Editing a minibinder against RecX

The target is the regulatory protein RecX from Betaproteobacteria.

Target sequence: MTTALRNKALQHLARRDHSRGELRLKLLPFAEDPSEVDAVLDDFIERGWQSDTRFAEQWVFYRSQRYGPQRLRAELQQKGVSSEIISSVMEEHGDTELEQARALWRRKFGSPPQDPKEKNKQLRFLISRGFSVSVIYKVVGGEDEDY

Starting binder: GMSKEEIIAKLAKFIFENDGMGSDYAAKAVEGMLDPKVTVEQAKEKAREAIEQLESLGLIDEDDEDVRQAVRLLREVIESQ

Modelled complex:
């Protein structure tokens, strides 16, 4: 029934914000008719209880400490967030990419590479986390740049 | 073996009780199973696809309990007689 779907949706949202698409997928198994899920979500959106923008902002805030923009964009796309919202949220966040990459690098390595093998290891790690090439080179080899 | 309804119920419980990329991909698999015309074998194929997607994203090798549980449960579903 619709009350049960609402309660399940509220339980998910109490843990964190969700995208509409993410929440829809989580509710569908409990609905006899998909339109019941869409009606609940439309009402939650109208009330401001669910917001793709708020979800995307929160998602980026918490995950940017471990992952760079390329990974974060892919994750938001996976969760069904529109390209317009992704672009807006990532643009606001973009000022912090270098700072976030430096902080992650300090936690993982803490010292500049002493040889080419270590340099490549540090570069590959940051690449795997989705940071841009320009930022990665500044972090791993940038003695001339501010911290 | 597990009926399609048992598969859906088992995955839905996991999806409701957990949160993360593992439960996200399990939820996508379950969405594909909900059509009454989808057979048990097609439902198992959906579960296999979810594991393949987690593998292609490199998520299975991460230290993530939600992903580990999702993969284990999806494999159990696939291997049920």
């Amino acid at each position: 029934m619709t009350t049960a779907l609402r309660n399940k949706a509220l339980q998910h949202l109490a843990r964190r914000d969700h995208s509409r698409g993410e929440l829809r997928l989580k509710l569908l198994p409990f609905a006899e008719d998909p339109s019941e899920v869409d009606a609940v979500l439309d009402d939650f959106i109208e009330r401001g209880w669910q917001s793709d923008t708020r979800f995307a902002e929160q998602w980026v805030f918490y995950r940017s400490q471990r992952y760079g923009p390329q990974r974060l964009r892919a994750e938001l796309q996976q969760k069904g967030v529109s390209s317009e919202i992704i672009s807006s949220v990532m643009e606001e966040h973009g000022d912090t990419e270098l700072e976030q990459a430096r902080a992650l690098w300090r936690r993982k390595f803490g010292s500049p590479p002493q040889d080419p093998k270590e340099k490549n290891k540090q570069l590959r790690f940051l690449i795997s986390r989705g940071f841009s090439v320009s930022v990665i080179y500044k972090v791993v080899g940038g003695e001339d740049e501010d911290y | 073996g597990m009926s399609k309804e048992e598969i859906i119920a088992k995955l839905a419980k996991f999806i409701f009780e957990n949160d993360g990329m593992g439960s996200d991909y399990a939820a996508k698999a379950v969405e594909g199973m909900l059509d009454p015309k989808v057979t048990v074998e097609q439902a198992k194929e959906k579960a296999r696809e979810a594991i393949e997607q987690l593998e292609s994203l490199g998520l299975i090798d991460e230290d993530d309990e939600d992903v580990r549980q999702a993969v284990r449960l999806l494999r159990e579903v696939i291997e049920s007689q």

All structures and changes in binding described here are a computational model's predictions, not measurements.

Q: What do E17I and A27R, in the binder's first and second helices, do together?

A: Predicted affinity is much lower. Binder Glu17 only grazes target Arg15, while Ala27 rests against target Leu25. The candidate cannot be placed reliably, so its new contacts are unknown, but arginine may be too large for a snug, nonpolar spot.

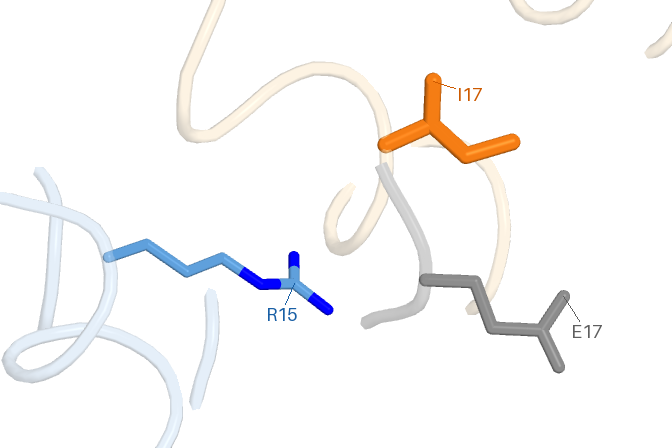
E17I near target Arg15, overlaid on the earlier pose, with the old side chain gray, the new one orange and target residues blue. In every panel, a dashed line is a polar contact in that particular model; the text follows the consensus of the predictions, so the two can differ.

Q: What about A27L alone?

A: This is a far poorer predicted binder, with no dependable placement. Leucine is nonpolar like alanine, so the likely difficulty is its extra bulk against target Leu25.

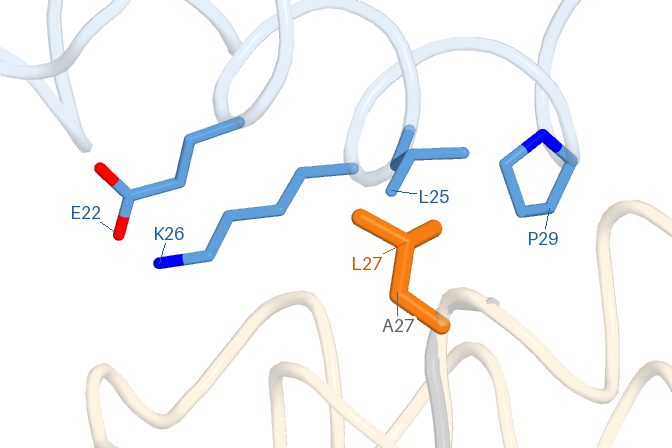
A27L overlaid on the earlier pose, with target Glu22, Leu25, Lys26 and Pro29.

Q: How does A12F fare with K28N?

A: Predicted affinity is sharply lower. Binder Ala12, in the first helix, nestles against target Pro29 and Phe30. Lys28, in the second, lies along target Leu25 and Gln78 and hydrogen-bonds to the latter. The new arrangement is uncertain; phenylalanine may crowd its site, or asparagine may fall short.

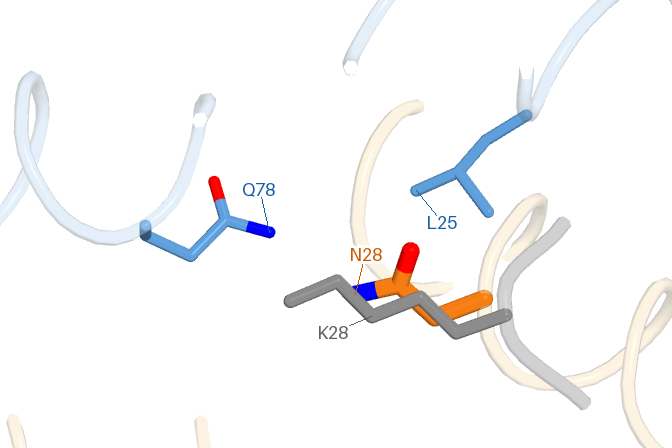
K28N with target Leu25 and Gln78.

Q: What happens with F16L and L34F?

A: The candidate is a much poorer predicted binder, and its position is unresolved. Binder Phe16, in the first helix, contacts target Lys8, Gln11 and Phe30; Leu34, in the second, meets target Leu28. Both sites stay hydrophobic, suggesting that shape matters at one or both.

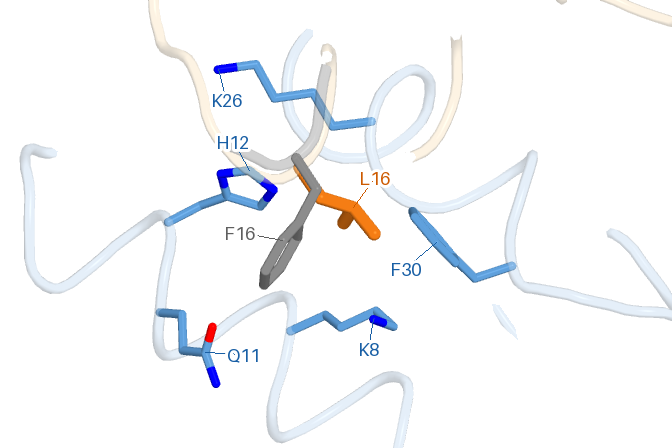
F16L overlaid on the earlier pose, with target Lys8, Gln11, His12, Lys26 and Phe30.

Q: And if A12F is paired with K28L?

A: Predicted affinity is again far lower, without a trustworthy pose. Leucine cannot make lysine's hydrogen bond to target Gln78, though the shared A12F edit could account for both results.

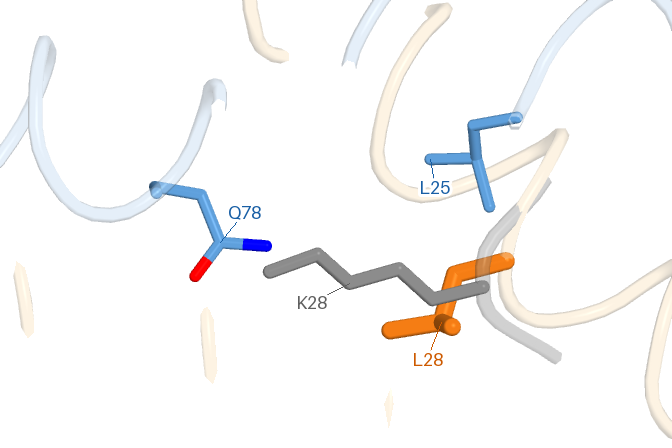
K28L with target Leu25 and Gln78.

Q: What follows from A12R, I15V and L59H?

A: They give a poorer predicted binder. Binder Ile15, in the first helix, leans on target Lys26, and Leu59, in a loop, on target Arg71. No clear pose emerges. One possible cost is putting a long, charged arginine beside target Pro29 and Phe30.

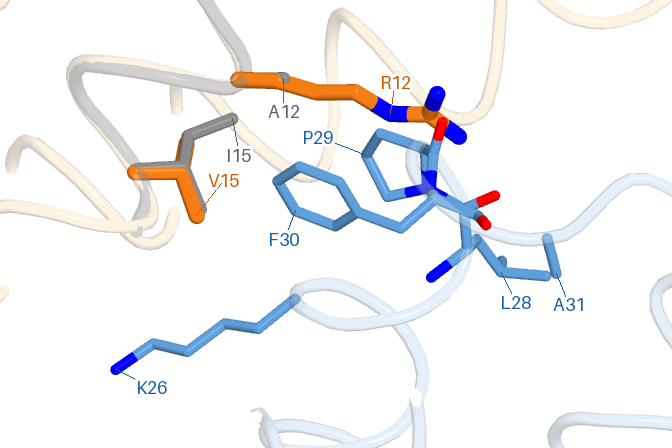
A12R and I15V overlaid on the earlier pose, with target Lys26, Leu28, Pro29, Phe30 and Ala31.

Q: What does Y25K do in the second helix?

A: Predicted affinity is much lower. Binder Tyr25 both lies against target Gln78 and hydrogen-bonds to it. The candidate's placement is uncertain, but a flexible lysine probably cannot replace the ring's broad surface.

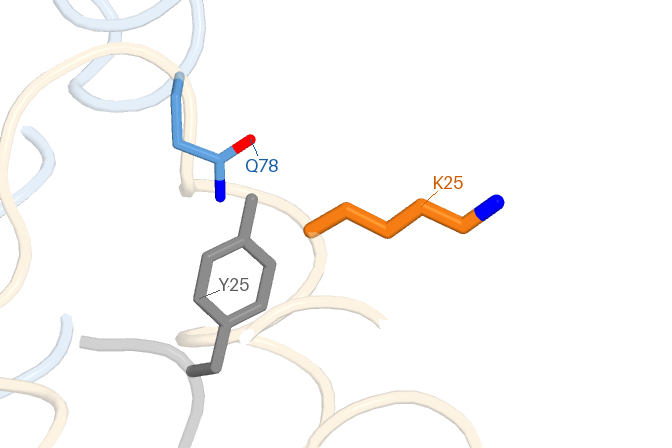
Y25K overlaid on the earlier pose, with target Gln78.

Q: How do D24N, A27F and L59Y combine?

A: The result is a far poorer predicted binder, with no settled pose. Binder Asp24, in the second helix, forms a salt bridge with target Lys79 but sits near negatively charged target Glu22. Asparagine removes attraction and repulsion alike. The bulk of Phe27 is a plausible culprit, given A27L.

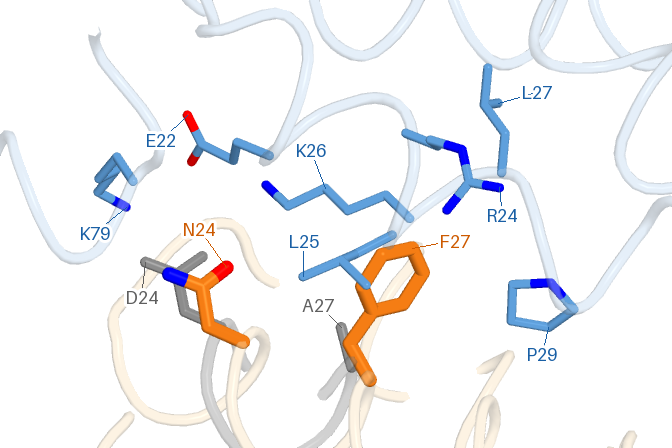
D24N and A27F overlaid on the earlier pose, with target Glu22, Arg24, Leu25, Lys26, Leu27, Pro29 and Lys79.

Q: What about D24A with E31Y?

A: Predicted affinity is far lower. Binder Glu31, in the second helix, pairs with target Arg24 and touches target Leu25 and Leu28. The new contacts cannot be read reliably, but neither replacement can form the original salt bridge, which may explain the drop.

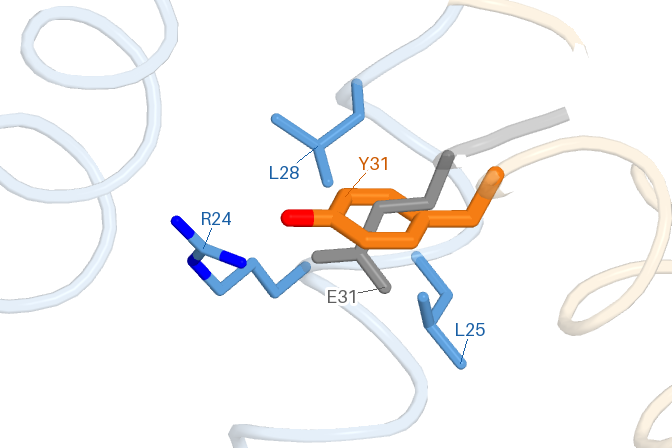
E31Y with target Arg24, Leu25 and Leu28.

Q: What comes of A12T and K28A?

A: This is a poorer predicted binder, again of uncertain placement. Threonine brings a branched, polar group toward target Pro29 and Phe30, while alanine lacks lysine's reach to target Gln78. Since positions 12 and 28 change together, their effects remain entangled.

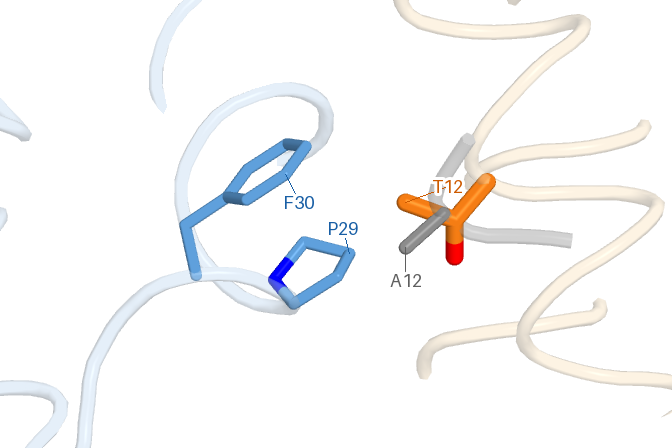
A12T with target Pro29 and Phe30.

Q: What does I15A do alone?

A: Predicted affinity is higher, and this candidate becomes the working design. Where isoleucine pressed against target Lys26, Ala15 makes a backbone hydrogen bond to it, as does binder Asn18. Binder Phe16 moves its backbone hydrogen bond from target Arg15 to His12, and Ala12 loses touch with target Phe30. The smaller side chain seems to let the helix resettle around Lys26.

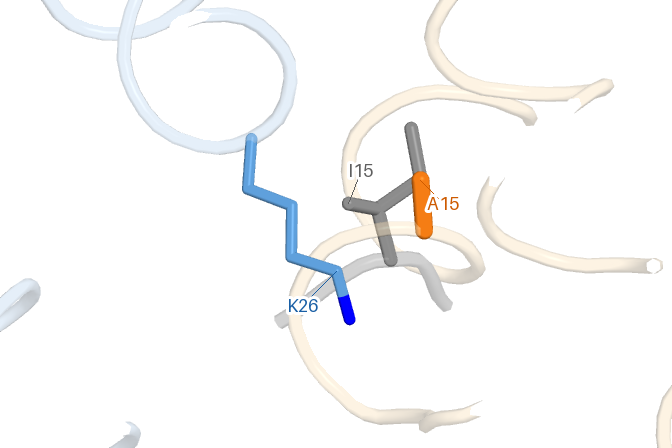
I15A with target Lys26.

Q: How does the working design respond to L34F and E62S?

A: It becomes a much poorer predicted binder, lacking a reliable pose. Binder Glu62, in a loop, hydrogen-bonds to target Tyr67 and pairs with target Arg71. Serine is shorter and uncharged, and phenylalanine may fit badly against target Leu28.

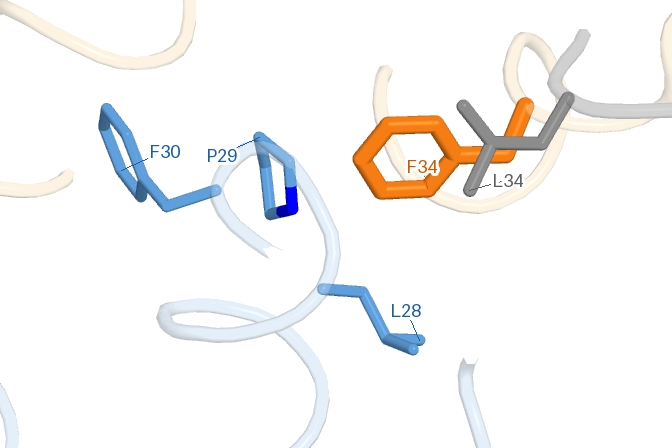
L34F with target Leu28, Pro29 and Phe30.

Q: What is the effect of D19H with L34M?

A: Predicted affinity is much lower. Binder Asp19, in the loop between the first two helices, makes salt bridges with target Arg16 and Lys26, despite target Glu22 nearby. The new pose is unresolved; losing that negative charge is a likely cost, though L34M may contribute.

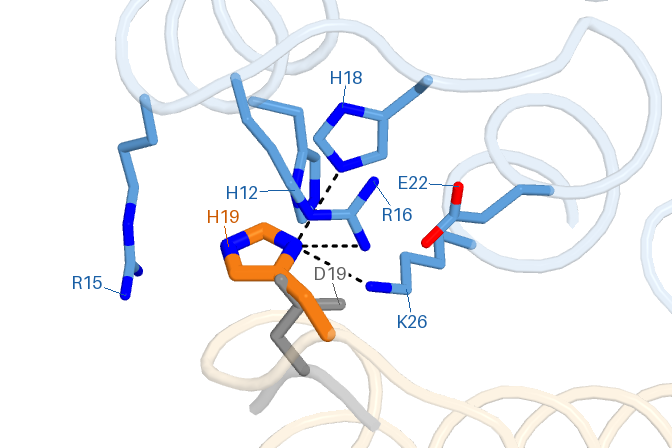
D19H with target His12, Arg15, Arg16, His18, Glu22 and Lys26.

Q: How do D24Q and L59M fare?

A: The candidate is a far better predicted binder and takes over as the working design. Binder Gln24 trades aspartate's salt bridge for hydrogen bonds to target Lys79 and the backbone of Gln78, also lying against Lys79, and no longer puts a negative charge near target Glu22. Leu59 had been only brushing target Arg71; Met59 stretches across target Arg71, Ala74 and Glu75. Binder Asp19 adds a salt bridge to target Arg15, while Ala15 loses its hydrogen bond. Longer reach may help at both edited sites, but neither edit is tested alone.

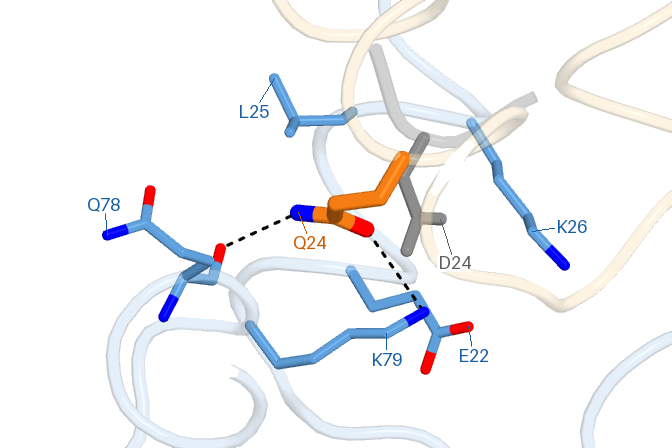
D24Q with target Glu22, Leu25, Lys26, Gln78 and Lys79.

Q: What happens with F16W, A26V and T39S?

A: Predicted affinity is higher, so all three edits enter the working design. Binder Trp16 keeps phenylalanine's contacts with target Lys8, His12 and Phe30, gives up Gln11, and reaches Lys26 and Leu27. Binder Asp19 gains a backbone hydrogen bond to target Lys79. Binder positions 26 and 39 make no lasting target contact before or after, so the larger ring is a plausible, though unproven, source of the gain.

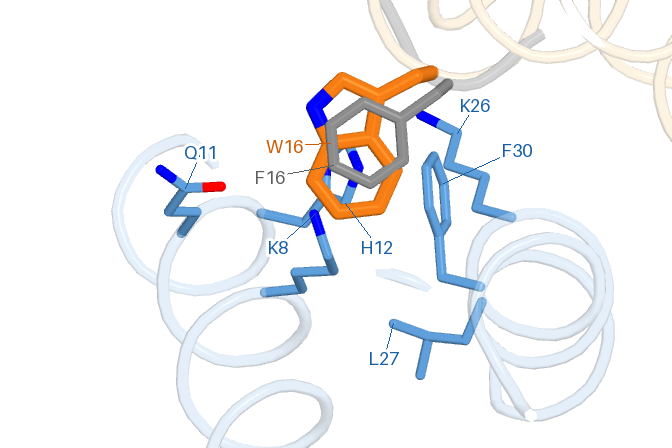
F16W with target Lys8, Gln11, His12, Lys26, Leu27 and Phe30.

Q: What do the loop edits D19A, D61E and D63P do?

A: They yield a much poorer predicted binder that cannot be positioned with confidence. Binder Asp19 pairs with target Arg15, Arg16 and Lys26. Asp61 and Asp63 pair with target Arg129, and Asp61 also hydrogen-bonds to target Tyr67. Removing charge at 19 and 63 probably costs salt bridges, and proline may reshape the loop.

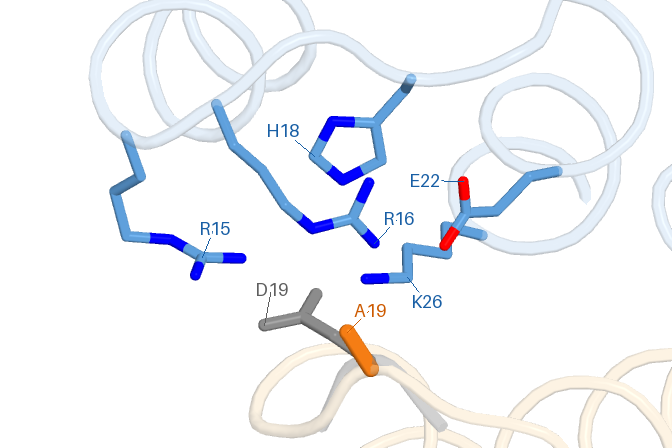
D19A overlaid on the earlier pose, with target Arg15, Arg16, His18, Glu22 and Lys26.

Q: What about A27L together with M59L?

A: Predicted affinity is far lower. Binder Leu27 touches target Lys26 as well as Leu25, but Trp16 loses target Leu27, Asn18 its hydrogen bond to target Lys26, and Val30 its contact with target Pro29. The added bulk may wedge the surfaces apart. Meanwhile Leu59 keeps target Arg71 but no longer reaches Ala74 or Glu75.

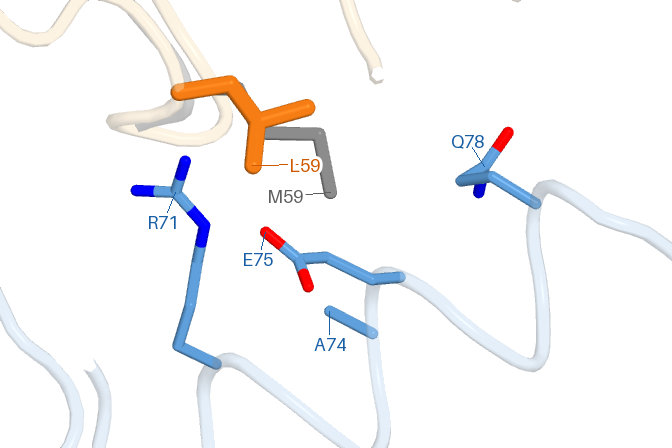
M59L with target Arg71, Ala74, Glu75 and Gln78.

Q: How does M21H fare with M59D?

A: This is a far poorer predicted binder, with an uncertain pose. Binder Met21, in the second helix, lies against target Glu75 and Gln78. Both edits replace flexible, nonpolar methionines with polar groups, and Asp59 might also be repelled by target Glu75.

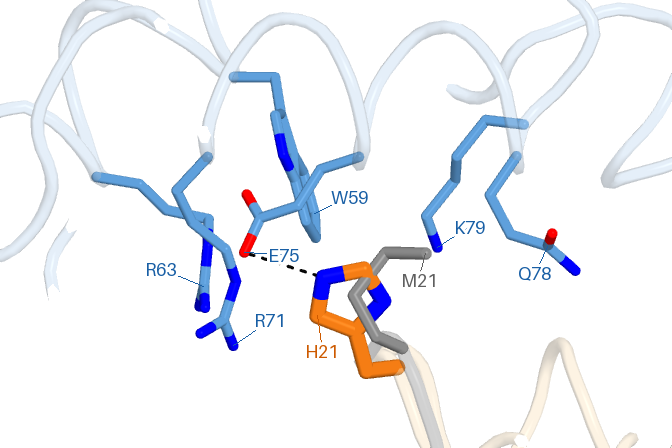
M21H with target Trp59, Arg63, Arg71, Glu75, Gln78 and Lys79.

Q: What results from Y25D, M59Y and D64I?

A: Predicted affinity is much lower. Binder Asp25 still hydrogen-bonds to target Gln78 but lacks the ring's packing. Tyr59 merely skims target Tyr67, Arg71 and Arg129, and Ile64 loses aspartate's faint contacts. Binder Gln24 and Lys28 lose their hydrogen bonds to target Lys79 and Gln78, respectively. New contacts, including binder Ile60 against target Arg66 and Tyr67, apparently do not compensate.

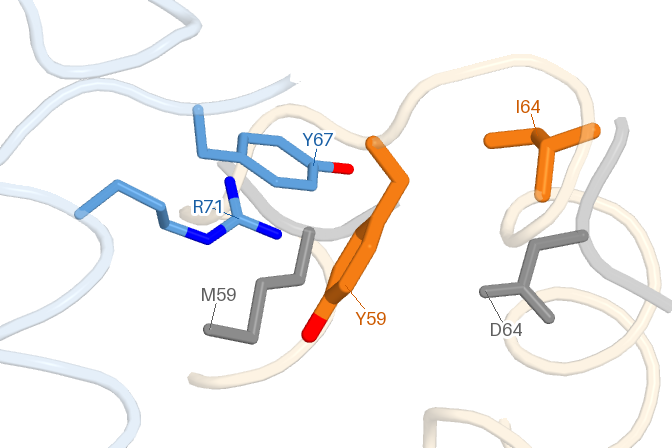
M59Y and D64I with target Tyr67 and Arg71, the old binder overlaid on the new pose.

The best design overall carries I15A, F16W, D24Q, A26V, T39S and L59M. It is a far better predicted binder than the start, with a confidently modelled interface.

Final binder: GMSKEEIIAKLAKFAWENDGMGSQYVAKAVEGMLDPKVSVEQAKEKAREAIEQLESLGMIDEDDEDVRQAVRLLREVIESQ

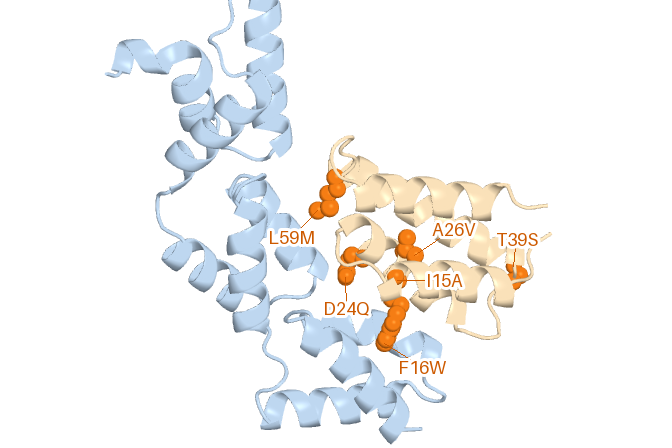
The final complex, with the target pale blue, the binder pale orange and side chains that differ from the start as orange spheres.

What does RecX want from a binder? Along target Leu25 to Phe30, the predictions favor small side chains at binder positions 15 and 27, and probably 12, with a large aromatic at 16 and leucine retained at 34. They favor acidic residues facing the target's positive charges: Asp19 toward Arg15, Arg16 and Lys26, Glu31 toward Arg24, and Asp61 and Asp63 toward Arg129. Around target Glu75, Gln78 and Lys79, they favor methionines at 21 and 59, neutral glutamine at 24, the ring of Tyr25 and the reach of Lys28.

The clearest things to avoid are bulk at binder position 27 and replacing Tyr25 with lysine, each tested alone. Enlarging Ala12, removing Asp19's charge and replacing Met59 also accompany lower predicted affinity, but only alongside other edits, so those lessons are less certain.